# Reading the interface between an antibody and the BRD9 bromodomain

The target is the bromodomain of human bromodomain-containing protein 9 (BRD9): NESTPIQQLLEHFLRQLQRKDPHGFFAFPVTDAIAPGYSMIIKHPMDFGTMKDKIVANEYKSVTEFKADFKLMCDNAMTYNRPDTVYYKLAKKILHAGFKMMSKQ

The starting binder is an antibody Fv: VH: QITLKESGPTLVKPTQTLTLTCSFSGFSLSTGDVEAGWIRQPPGKALEWLALILDEYAKLHTTSLKTRLTISKDTSKNQVVLTMTNMDPVDTATYYCARSYYGDDESGAGFDIWGQGTTVTVSS VL: ELVLTQPPSVSAAPGQKVTISCSGSSSKLGLSFVSWYQQLPGTAPKLLIYDNDERPSGIPDRFSGSKSGTSATLGITGLQTGDEADYYCGTVNFGLREGVFGGGTELTVL

Structure prediction before any mutation:
């Protein structure tokens, strides 16, 4: 019933990361209906909702694994989208700010 | 001082297409950190969210009106435009434009500046 | 489709506290951020709270917001007659492809 120390830490990190995305661009899995050709370009999709589910299921064995998923999410956005889009710019910004935040805690 | 002003026809016949323009003063739409949206309110009724645009690749339209709505930015004129096809008397409402500022320090996902609204009546 | 449900009306005396609820029809509201707006009679709405619990500059701290699960709450303390207005919750989520307002709550200060 009670969450573990790592789950508590990762939930804290996720909340802080999501505050950097108030419009929810990264809140849920990207579908091909929303982003044409997405599944042909991005082989390993990731999003904040999936990361939340993985925390709840105790699938992360380390902070390093969580950071890897966060980076994957941001890298996917910068791979699929053109650099002049909100999606690309936000991904780049939150990747840098997110790793900085997590390294100080 | 940043202001938004809605403009367009105040009377439209059923089936006609409504085009509303939101003009921004005191702020440039070319920055890329600004979103603009449209909200309507029928007389005596609740606010109804219609559409939002951040850029060409990031737009949302309310699902119930998605096939009738088009939203665009014209950065050269510092304007955001809403087009709504096949107008009906039930679309009679005050139409507001609003912005959401998306920057580093004071940004958020709320409409922080609103226009005064323009009332559109749809009648034969 | 996400629906935000608010009580149609609430009332309280000057100086008291009132809360206004905003209940989401989907568990996906937990991954969305809620904003709150005040609409005085005959005027455009005014932003009170964004990102669940943040106040824009110029909004007094007697207005507060919170969110837990699929429910958000606006709190107003030290009620004043000038607070008599309609209050709306709203959310925008590009991941859900959703933008919506609640049905509004009429606050009467008695």
């Amino acid at each position: 019933n009670e969450s573990t120390p790592i789950q508590q830490l990762l939930e804290h990190f996720l909340r802080q990361l999501q505050r950097k995305d108030p419009h929810g661009f990264f809140a849920f899995p990207v579908t091909d209906a929303i982003a044409p050709g997405y599944s042909m370009i991005i082989k390993h999709p990731m999003d904040f909702g999936t990361m939340k589910d993985k925390i709840v299921a105790n699938e992360y064995k380390s902070v390093t694994e969580f950071k890897a998923d966060f980076k994957l999410m941001c890298d996917n956005a910068m791979t699929y989208n053109r650099p002049d889009t909100v999606y690309y710019k936000l991904a780049k910004k939150i990747l840098h700010a997110g790793f900085k935040m997590m390294s100080k805690q | 001082q940043i202001t938004l002003k809605e403009s367009g026809p105040t009377l439209v016949k059923p089936t006609q297409t409504l085009t509303l323009t939101c003009s921004f003063s005191g702020f440039s739409l070319s920055t890329g950190d600004v979103e603009a949206g449209w909200i309507r309110q029928p007389p005596g009724k609740a606010l109804e969210w219609l559409a939002l645009i951040l850029d060409e690749y990031a737009k949302l339209h309310t699902t119930s009106l998605k096939t009738r709505l088009t939203i665009s930015k014209d950065t050269s004129k510092n304007q955001v435009v809403l087009t709504m096809t096949n107008m009906d008397p039930v679309d009679t409402a005050t139409y507001y434009c609003a912005r959401s500022y998306y920057g580093d320090d004071e940004s958020g996902a709320g409409f922080d500046i609103w226009g005064q609204g323009t009332t559109v009546t749809v009648s034969s | 489709e996400l629906v935000l449900t608010q009580p149609p009306s609430v009332s309280a005396a000057p100086g008291q506290k009132v809360t206004i609820s905003c209940s989401g029809s989907s568990s996906k509201l937990g991954l969305s951020f809620v904003s709150w707006y005040q609409q005085l009679p005959g005027t455009a709405p005014k932003l009170l709270i964004y990102d669940n619990d943040e106040r824009p500059s110029g909004i007094p701290d007697r207005f507060s917001g919170s969110k837990s699960g699929t429910s958000a709450t606006l709190g107003i303390t030290g009620l004043q007659t000038g607070d008599e207005a309609d209050y709306y919750c709203g959310t925008v989520n590009f991941g859900l492809r959703e933008g919506v307002f609640g049905g509004g709550t009429e606050l009467t200060v008695l």

The site centres on a target loop carrying Pro22, His23, Gly24, Phe25 and Phe28, with Arg19, Val86, Tyr87 and Lys93 on nearby helices. Antibody residues are marked heavy-chain or light-chain, and all others belong to the target. Numbering runs sequentially along each chain.

All structures and binding outcomes here come from computational prediction, not measurement. Each variant is built on the best design so far, called the working design, and compared with it.

## Light-chain Asp51→Thr

Does binding get worse or better with this variant?

Prediction: Most likely neither. In CDR-L2, the aspartate only grazes Arg19 and Pro22, while the threonine hydrogen-bonds to Arg19 through its backbone, which requires no particular side chain. Elsewhere, His23 trades its hydrogen bond with heavy-chain Glu35 for one with heavy-chain Tyr102. Gains and losses may cancel, and the aspartate stays.

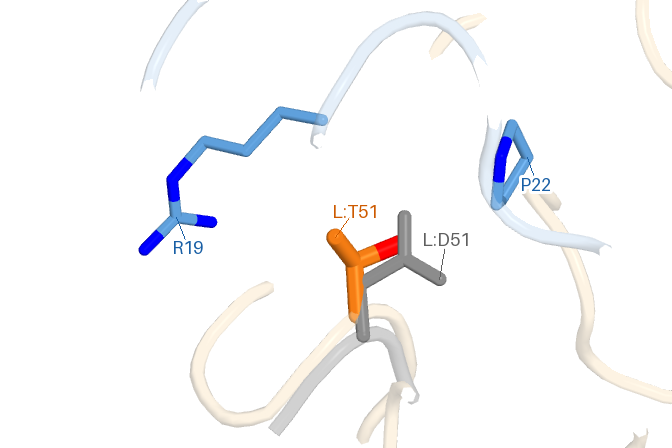
Light-chain Asp51→Thr beside Arg19 and Pro22, with the old side chain gray, the new one orange and target residues blue. Throughout, dashed lines are the polar contacts of just the one model drawn; the text counts only contacts that most of the models share.

## Heavy-chain Tyr57→Asn, Tyr102→Val and Ala109→Ser; light-chain Asn93→Ser

Is this variant a stronger binder than the working design, or a weaker one?

Prediction: Neither; it is expected to bind equivalently. Heavy-chain Asn57 gives up the tyrosine's hydrogen bond to Arg82, while heavy-chain Ser109 adds one to the Pro22 backbone. Heavy-chain position 102 moves from Leu90 to His23, and light-chain position 93 remains at the fringe. The separate effects cannot be untangled, and none of the mutations is kept.

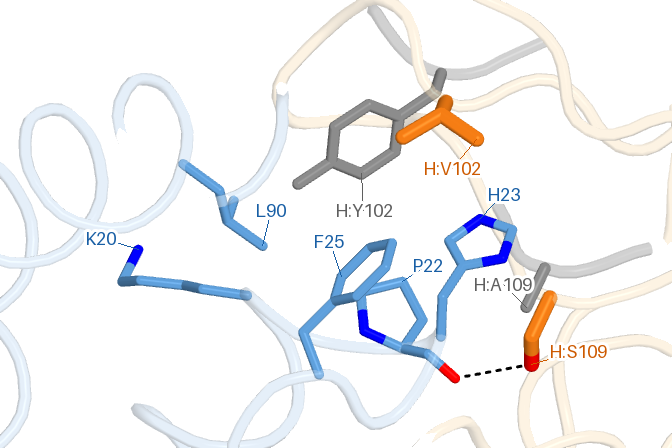
Heavy-chain Ala109→Ser and Tyr102→Val with target Lys20, Pro22, His23, Phe25 and Leu90.

## Heavy-chain Tyr102→Leu

Is this mutation harmful or helpful?

Prediction: Very harmful, apparently. The CDR-H3 tyrosine rests against Leu90, but with leucine the antibody cannot be placed reliably, leaving no new contacts to interpret. Losing the ring is an incomplete explanation, since valine is tolerated here alongside other mutations. The tyrosine stays.

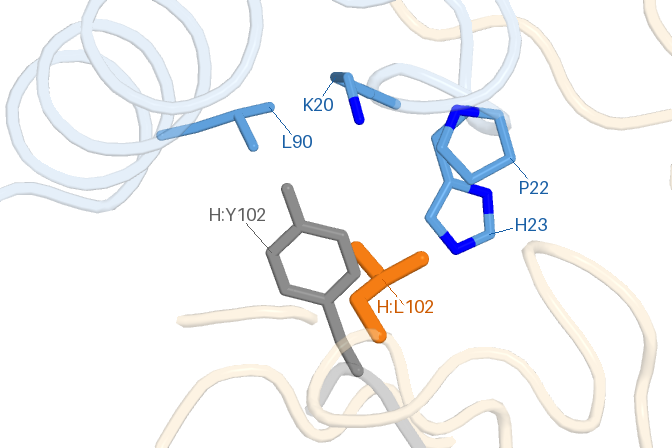
Heavy-chain Tyr102→Leu with target Lys20, Pro22, His23 and Leu90.

## Heavy-chain Glu35→Leu and Ala58→Val; light-chain Pro56→Leu and Val92→Ile

Would these mutations make the binder better?

Prediction: Probably, yes. Heavy-chain Leu35 lies against His23 without the glutamate's hydrogen bond, and heavy-chain Ser100 bonds to the histidine instead. Heavy-chain Val58 packs against Tyr87, which alanine hardly reaches. Light-chain position 92 still only brushes Pro22 and His23, and light-chain position 56 has no lasting contact.

Removing a charge from the interface and adding nonpolar surface could both help, though no single mutation can take the credit. All four enter the working design.

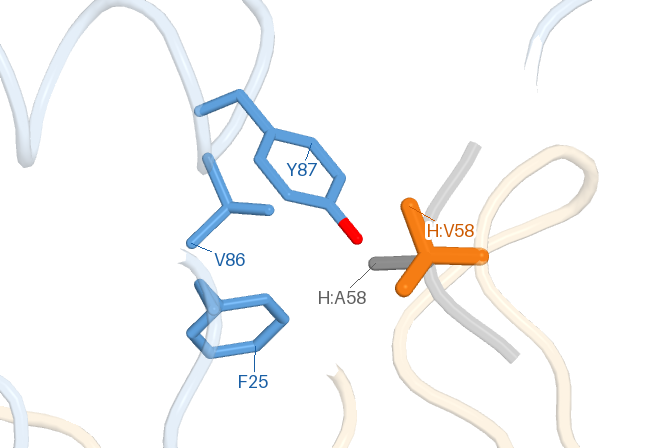
Heavy-chain Ala58→Val with target Phe25, Val86 and Tyr87.

## Heavy-chain Asp104→Val

Good or bad for binding: valine at this CDR-H3 position?

Prediction: Neither good nor bad. The aspartate forms a salt bridge with Lys93 in the starting design but scarcely meets it in the working design, so there may be little to lose. Valine leans on the lysine and bonds to it through its own backbone, with no net benefit. The aspartate is retained.

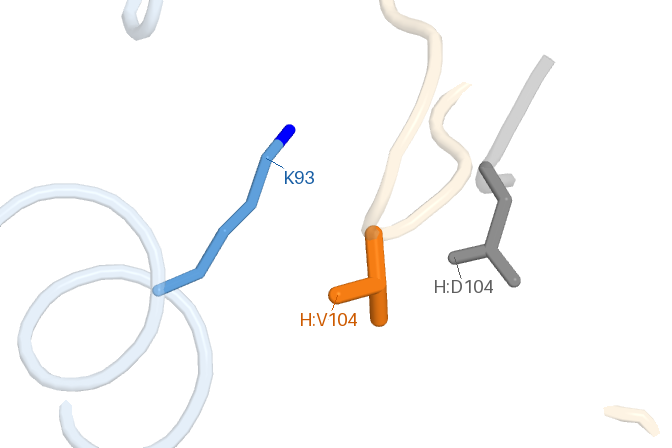
Heavy-chain Asp104→Val beside target Lys93.

## Light-chain Asn93→Val

How does this variant compare with the working design?

Prediction: It probably underperforms. The CDR-L3 asparagine skims His23, Gly24, Ala27 and Phe28. Valine packs against Phe28, but heavy-chain Leu35 loses His23, and heavy-chain Tyr102 loses Phe25 and Val86. A small polar residue here may support a loop shape that seats both chains well. The mutation is dropped.

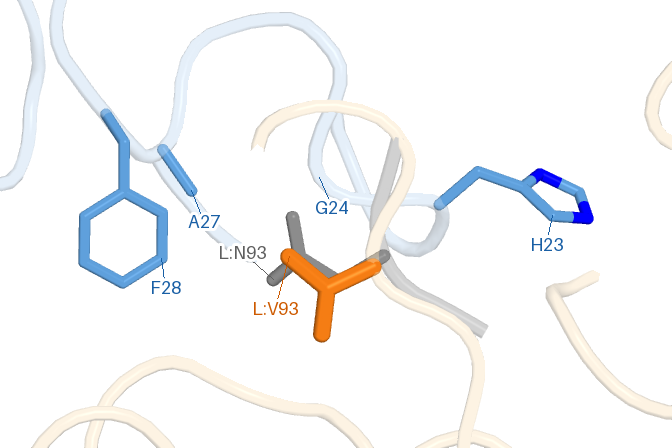
Light-chain Asn93→Val with target His23, Gly24, Ala27 and Phe28.

## Heavy-chain Leu35→His, Val58→Trp and Tyr102→Leu; light-chain Leu96→Asp

Does binding get worse or better with these mutations?

Prediction: Far worse, most likely. The original residues supply nonpolar contacts to His23, Tyr87, Phe25, Val86 and Phe28, and the variant yields no trustworthy complex. Heavy-chain Tyr102→Leu is a suspect, given its earlier effect alone, but the others may contribute. None is carried forward.

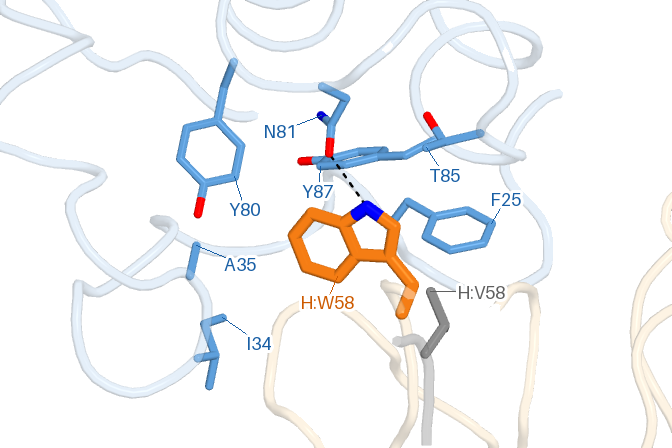
Heavy-chain Val58→Trp amid target residues including Phe25, Ile34, Tyr80 and Tyr87.

## Light-chain Lys28→Met

Which better describes this variant: a stronger binder or a weaker one?

Prediction: A weaker one, as modelled. Both side chains lie against Phe28 from CDR-L1. Light-chain Arg97 loses Ile34, while contacts with Pro22 and His23 appear elsewhere. These shifts do not clearly explain the decline. The lysine stays.

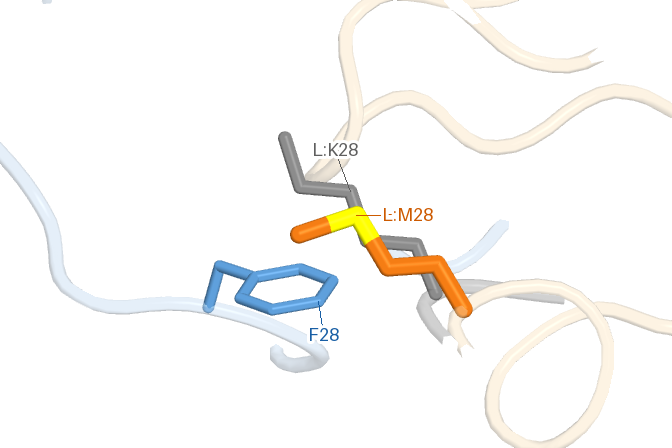
Light-chain Lys28→Met beside target Phe28.

## Heavy-chain Tyr102→Phe; light-chain Phe33→Ile, Asp51→Gln and Gly95→Phe

Is this combination harmful or helpful?

Prediction: Severely harmful, apparently. No dependable binding arrangement emerges. In the working design, light-chain Phe33 covers Gln18, Arg19 and Pro22, and light-chain Gly95 pairs backbone to backbone with Gly24. Replacing glycine with a large ring could disrupt that close approach, but the variant does not isolate a cause. All four mutations are discarded.

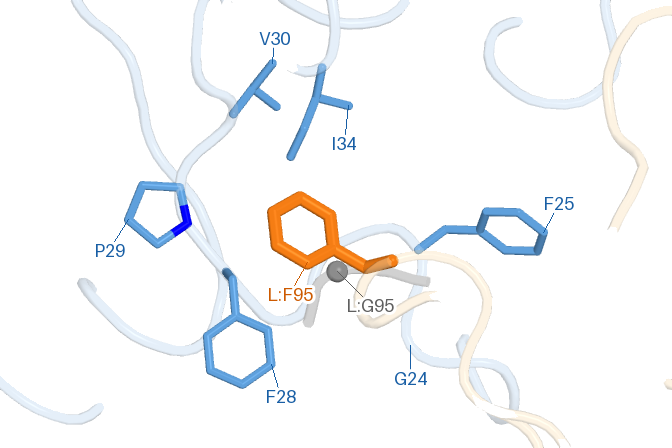
Light-chain Gly95→Phe with target residues including Gly24, Phe25, Phe28 and Ile34.

## Light-chain Phe33→Met

Would this mutation make the binder better?

Prediction: Probably, yes. From CDR-L1, methionine touches Gln18, Arg19 and Pro22 just as phenylalanine does, so the partners alone do not explain the gain. A flexible side chain may follow this junction of helix and loop more closely than a rigid ring. Methionine joins the working design.

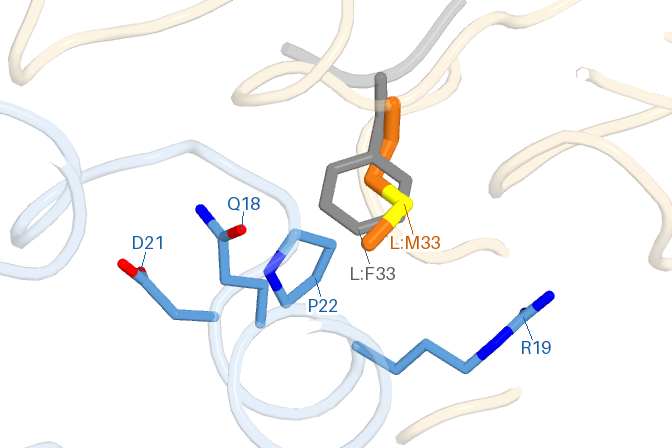
Light-chain Phe33→Met with target Gln18, Arg19, Asp21 and Pro22.

## Heavy-chain Leu35→Tyr

Good or bad for binding: tyrosine at this CDR-H1 position?

Prediction: Bad. Tyrosine keeps leucine's contact with His23 and adds Phe25. However, heavy-chain Tyr102 shifts from Val86 toward Lys20 and Pro22, and the backbone of light-chain Asp51 loses a hydrogen bond to Arg19. The larger ring seems to gain its contact by disturbing other parts of the interface. Leucine remains.

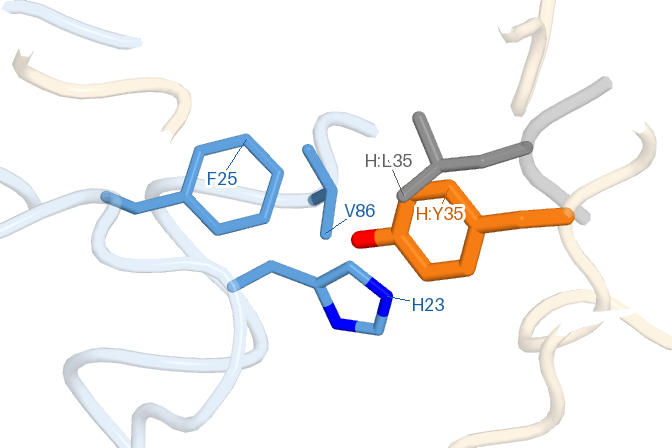
Heavy-chain Leu35→Tyr with target His23, Phe25 and Val86.

## Light-chain Asn93→Gly

How does this variant fare against the working design?

Prediction: It probably falls short. Glycine loses the asparagine's faint contacts with His23, Gly24 and Ala27. Other packing rearranges, with light-chain Met33 leaving Gln18 and heavy-chain Leu54 leaving Val86. Valine also hurts here, while serine is tolerated in a combination, which suggests that a small polar side chain helps organize CDR-L3. Asparagine is kept.

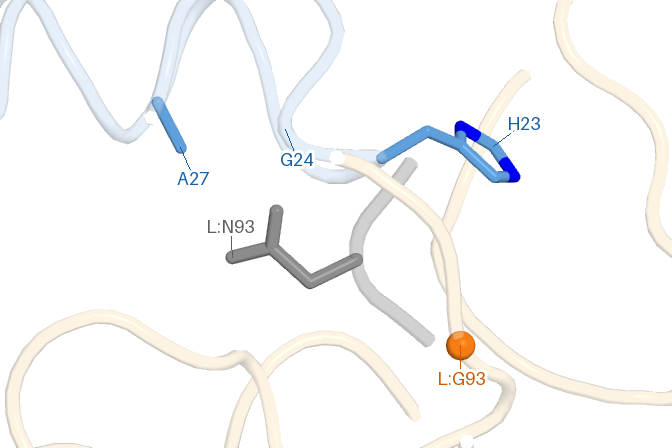
Light-chain Asn93→Gly with target His23, Gly24 and Ala27.

## Heavy-chain Gly108→Leu

Does binding get worse or better with leucine here?

Prediction: Much worse, most likely. The CDR-H3 glycine sits just within reach of Pro22 and His23. Leucine presses against His23 and bonds to it through its backbone, but the antibody shifts on the target. Heavy-chain Leu35 and Ser100 lose their hold on His23, and heavy-chain Ala109 leaves Pro22. The branched nonpolar side chain may compete for space around the histidine. It is not adopted.

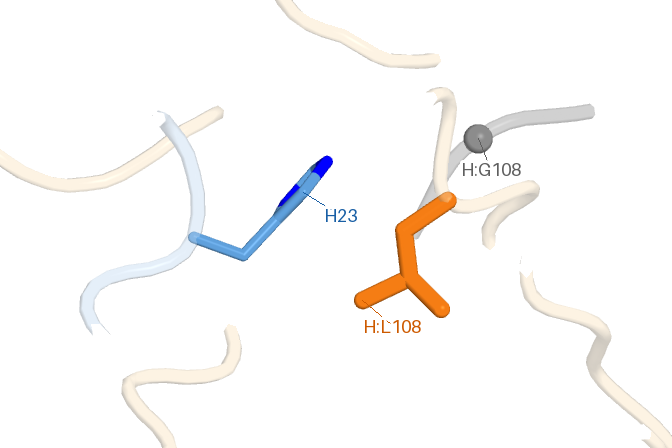
Heavy-chain Gly108→Leu beside target His23, with the old binder laid onto the new pose.

## Heavy-chain Gly108→Arg

Is this variant a stronger binder than the working design, or a weaker one?

Prediction: A stronger binder, as modelled. Arginine also gains a backbone hydrogen bond to His23, but without packing against it or displacing the antibody. Heavy-chain Ser107 gains Pro22 and light-chain Phe94 gains packing with His23, although heavy-chain Tyr102 loses Val86.

Size alone therefore cannot explain the leucine result. Arginine's flexible, charged side chain may turn toward solvent and let the backbone settle. It is carried forward.

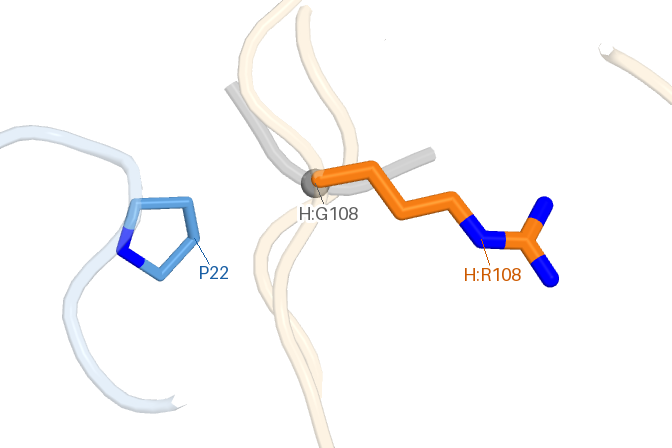
Heavy-chain Gly108→Arg beside target Pro22.

## Light-chain Ile92→Asn

Is this CDR-L3 mutation harmful or helpful?

Prediction: Harmful, apparently. Isoleucine now rests against His23. Asparagine hardly reaches it, and the hydrogen bond from heavy-chain Ser100 disappears too. Nonpolar support may hold the histidine in position for that bond. Isoleucine stays.

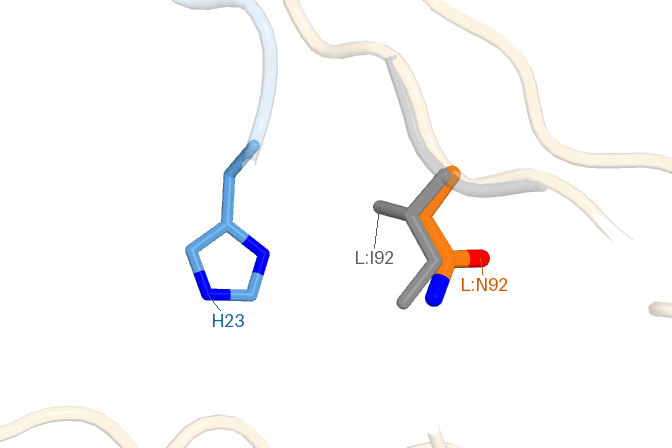
Light-chain Ile92→Asn beside target His23.

## Heavy-chain Ala109→Tyr

Would tyrosine here make the binder better?

Prediction: Probably not; it looks far worse. Alanine tucks against Pro22. Tyrosine reaches both Pro22 and His23, but heavy-chain Ser107 loses Pro22, heavy-chain Arg108 loses its bond to His23, and light-chain Lys28 loses Phe28. This part of CDR-H3 seems to have room only for a small residue, consistent with serine being tolerated in an earlier combination. Alanine is retained.

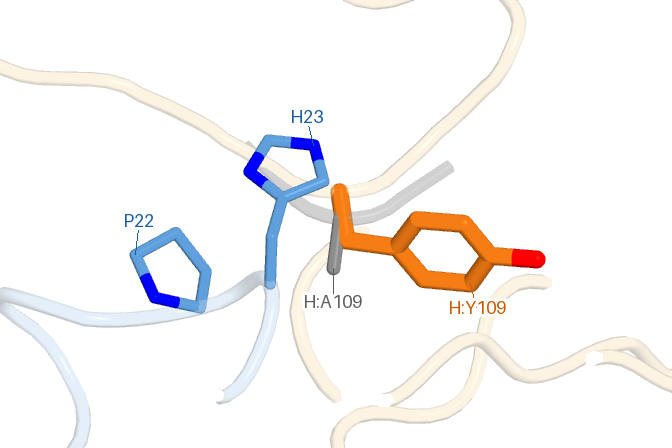
Heavy-chain Ala109→Tyr with target Pro22 and His23.

## Heavy-chain Val58→Gln

How does this CDR-H2 variant compare with the working design?

Prediction: It probably does slightly better. Valine at this stage contacts Phe25 and Val86, whereas glutamine contacts Phe25 and Tyr87. No new hydrogen bond appears, so the small gain may come from a longer side chain spanning the aromatic rings. Glutamine is kept.

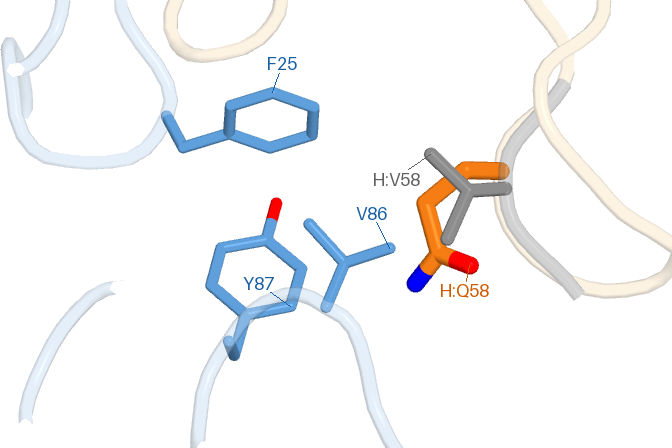
Heavy-chain Val58→Gln with target Phe25, Val86 and Tyr87.

## The resulting design

The best design overall is: VH: QITLKESGPTLVKPTQTLTLTCSFSGFSLSTGDVLAGWIRQPPGKALEWLALILDEYQKLHTTSLKTRLTISKDTSKNQVVLTMTNMDPVDTATYYCARSYYGDDESRAGFDIWGQGTTVTVSS VL: ELVLTQPPSVSAAPGQKVTISCSGSSSKLGLSMVSWYQQLPGTAPKLLIYDNDERLSGIPDRFSGSKSGTSATLGITGLQTGDEADYYCGTINFGLREGVFGGGTELTVL

It carries heavy-chain Glu35→Leu, Ala58→Gln and Gly108→Arg, with light-chain Phe33→Met, Pro56→Leu and Val92→Ile. It is predicted to bind far better than the starting antibody, and its interface is modelled with confidence.

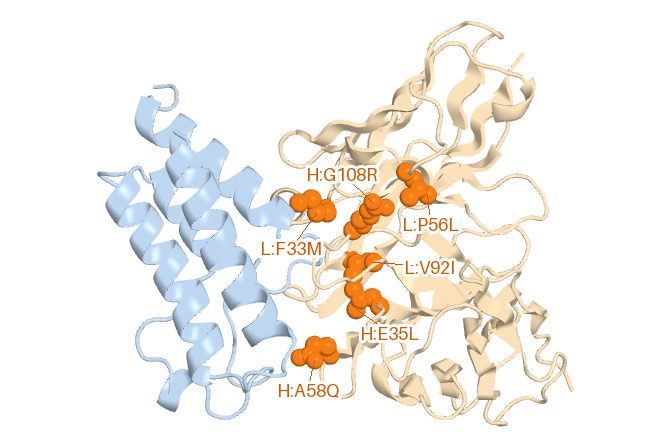
The final complex, with the target pale blue, the binder pale orange and side chains that differ from the start as orange spheres.

## What this target wants from a binder

The predictions favor a snug setting for His23: aliphatic side chains at heavy-chain 35 and light-chain 92, plus hydrogen bonds from heavy-chain Ser100 and the backbone of heavy-chain Arg108. Light-chain Phe94 and Gly95 pair their backbones with those of His23 and Gly24. Beside Pro22, a small residue is favored at heavy-chain 109 and a flexible methionine at light-chain 33.

Around this centre, heavy-chain Gln58 spans Phe25 and Tyr87, light-chain Lys28, Leu31 and Leu96 cover Phe28, and light-chain Asp53 forms a salt bridge with Arg19. Light-chain 93 appears best kept small and polar despite making little direct contact.

The predictions disfavor tyrosine at heavy-chain 35 or 109, leucine at heavy-chain 102 or 108, methionine at light-chain 28 and asparagine at light-chain 92. They also warn against adding a local contact at the cost of the existing hold on Pro22 and His23.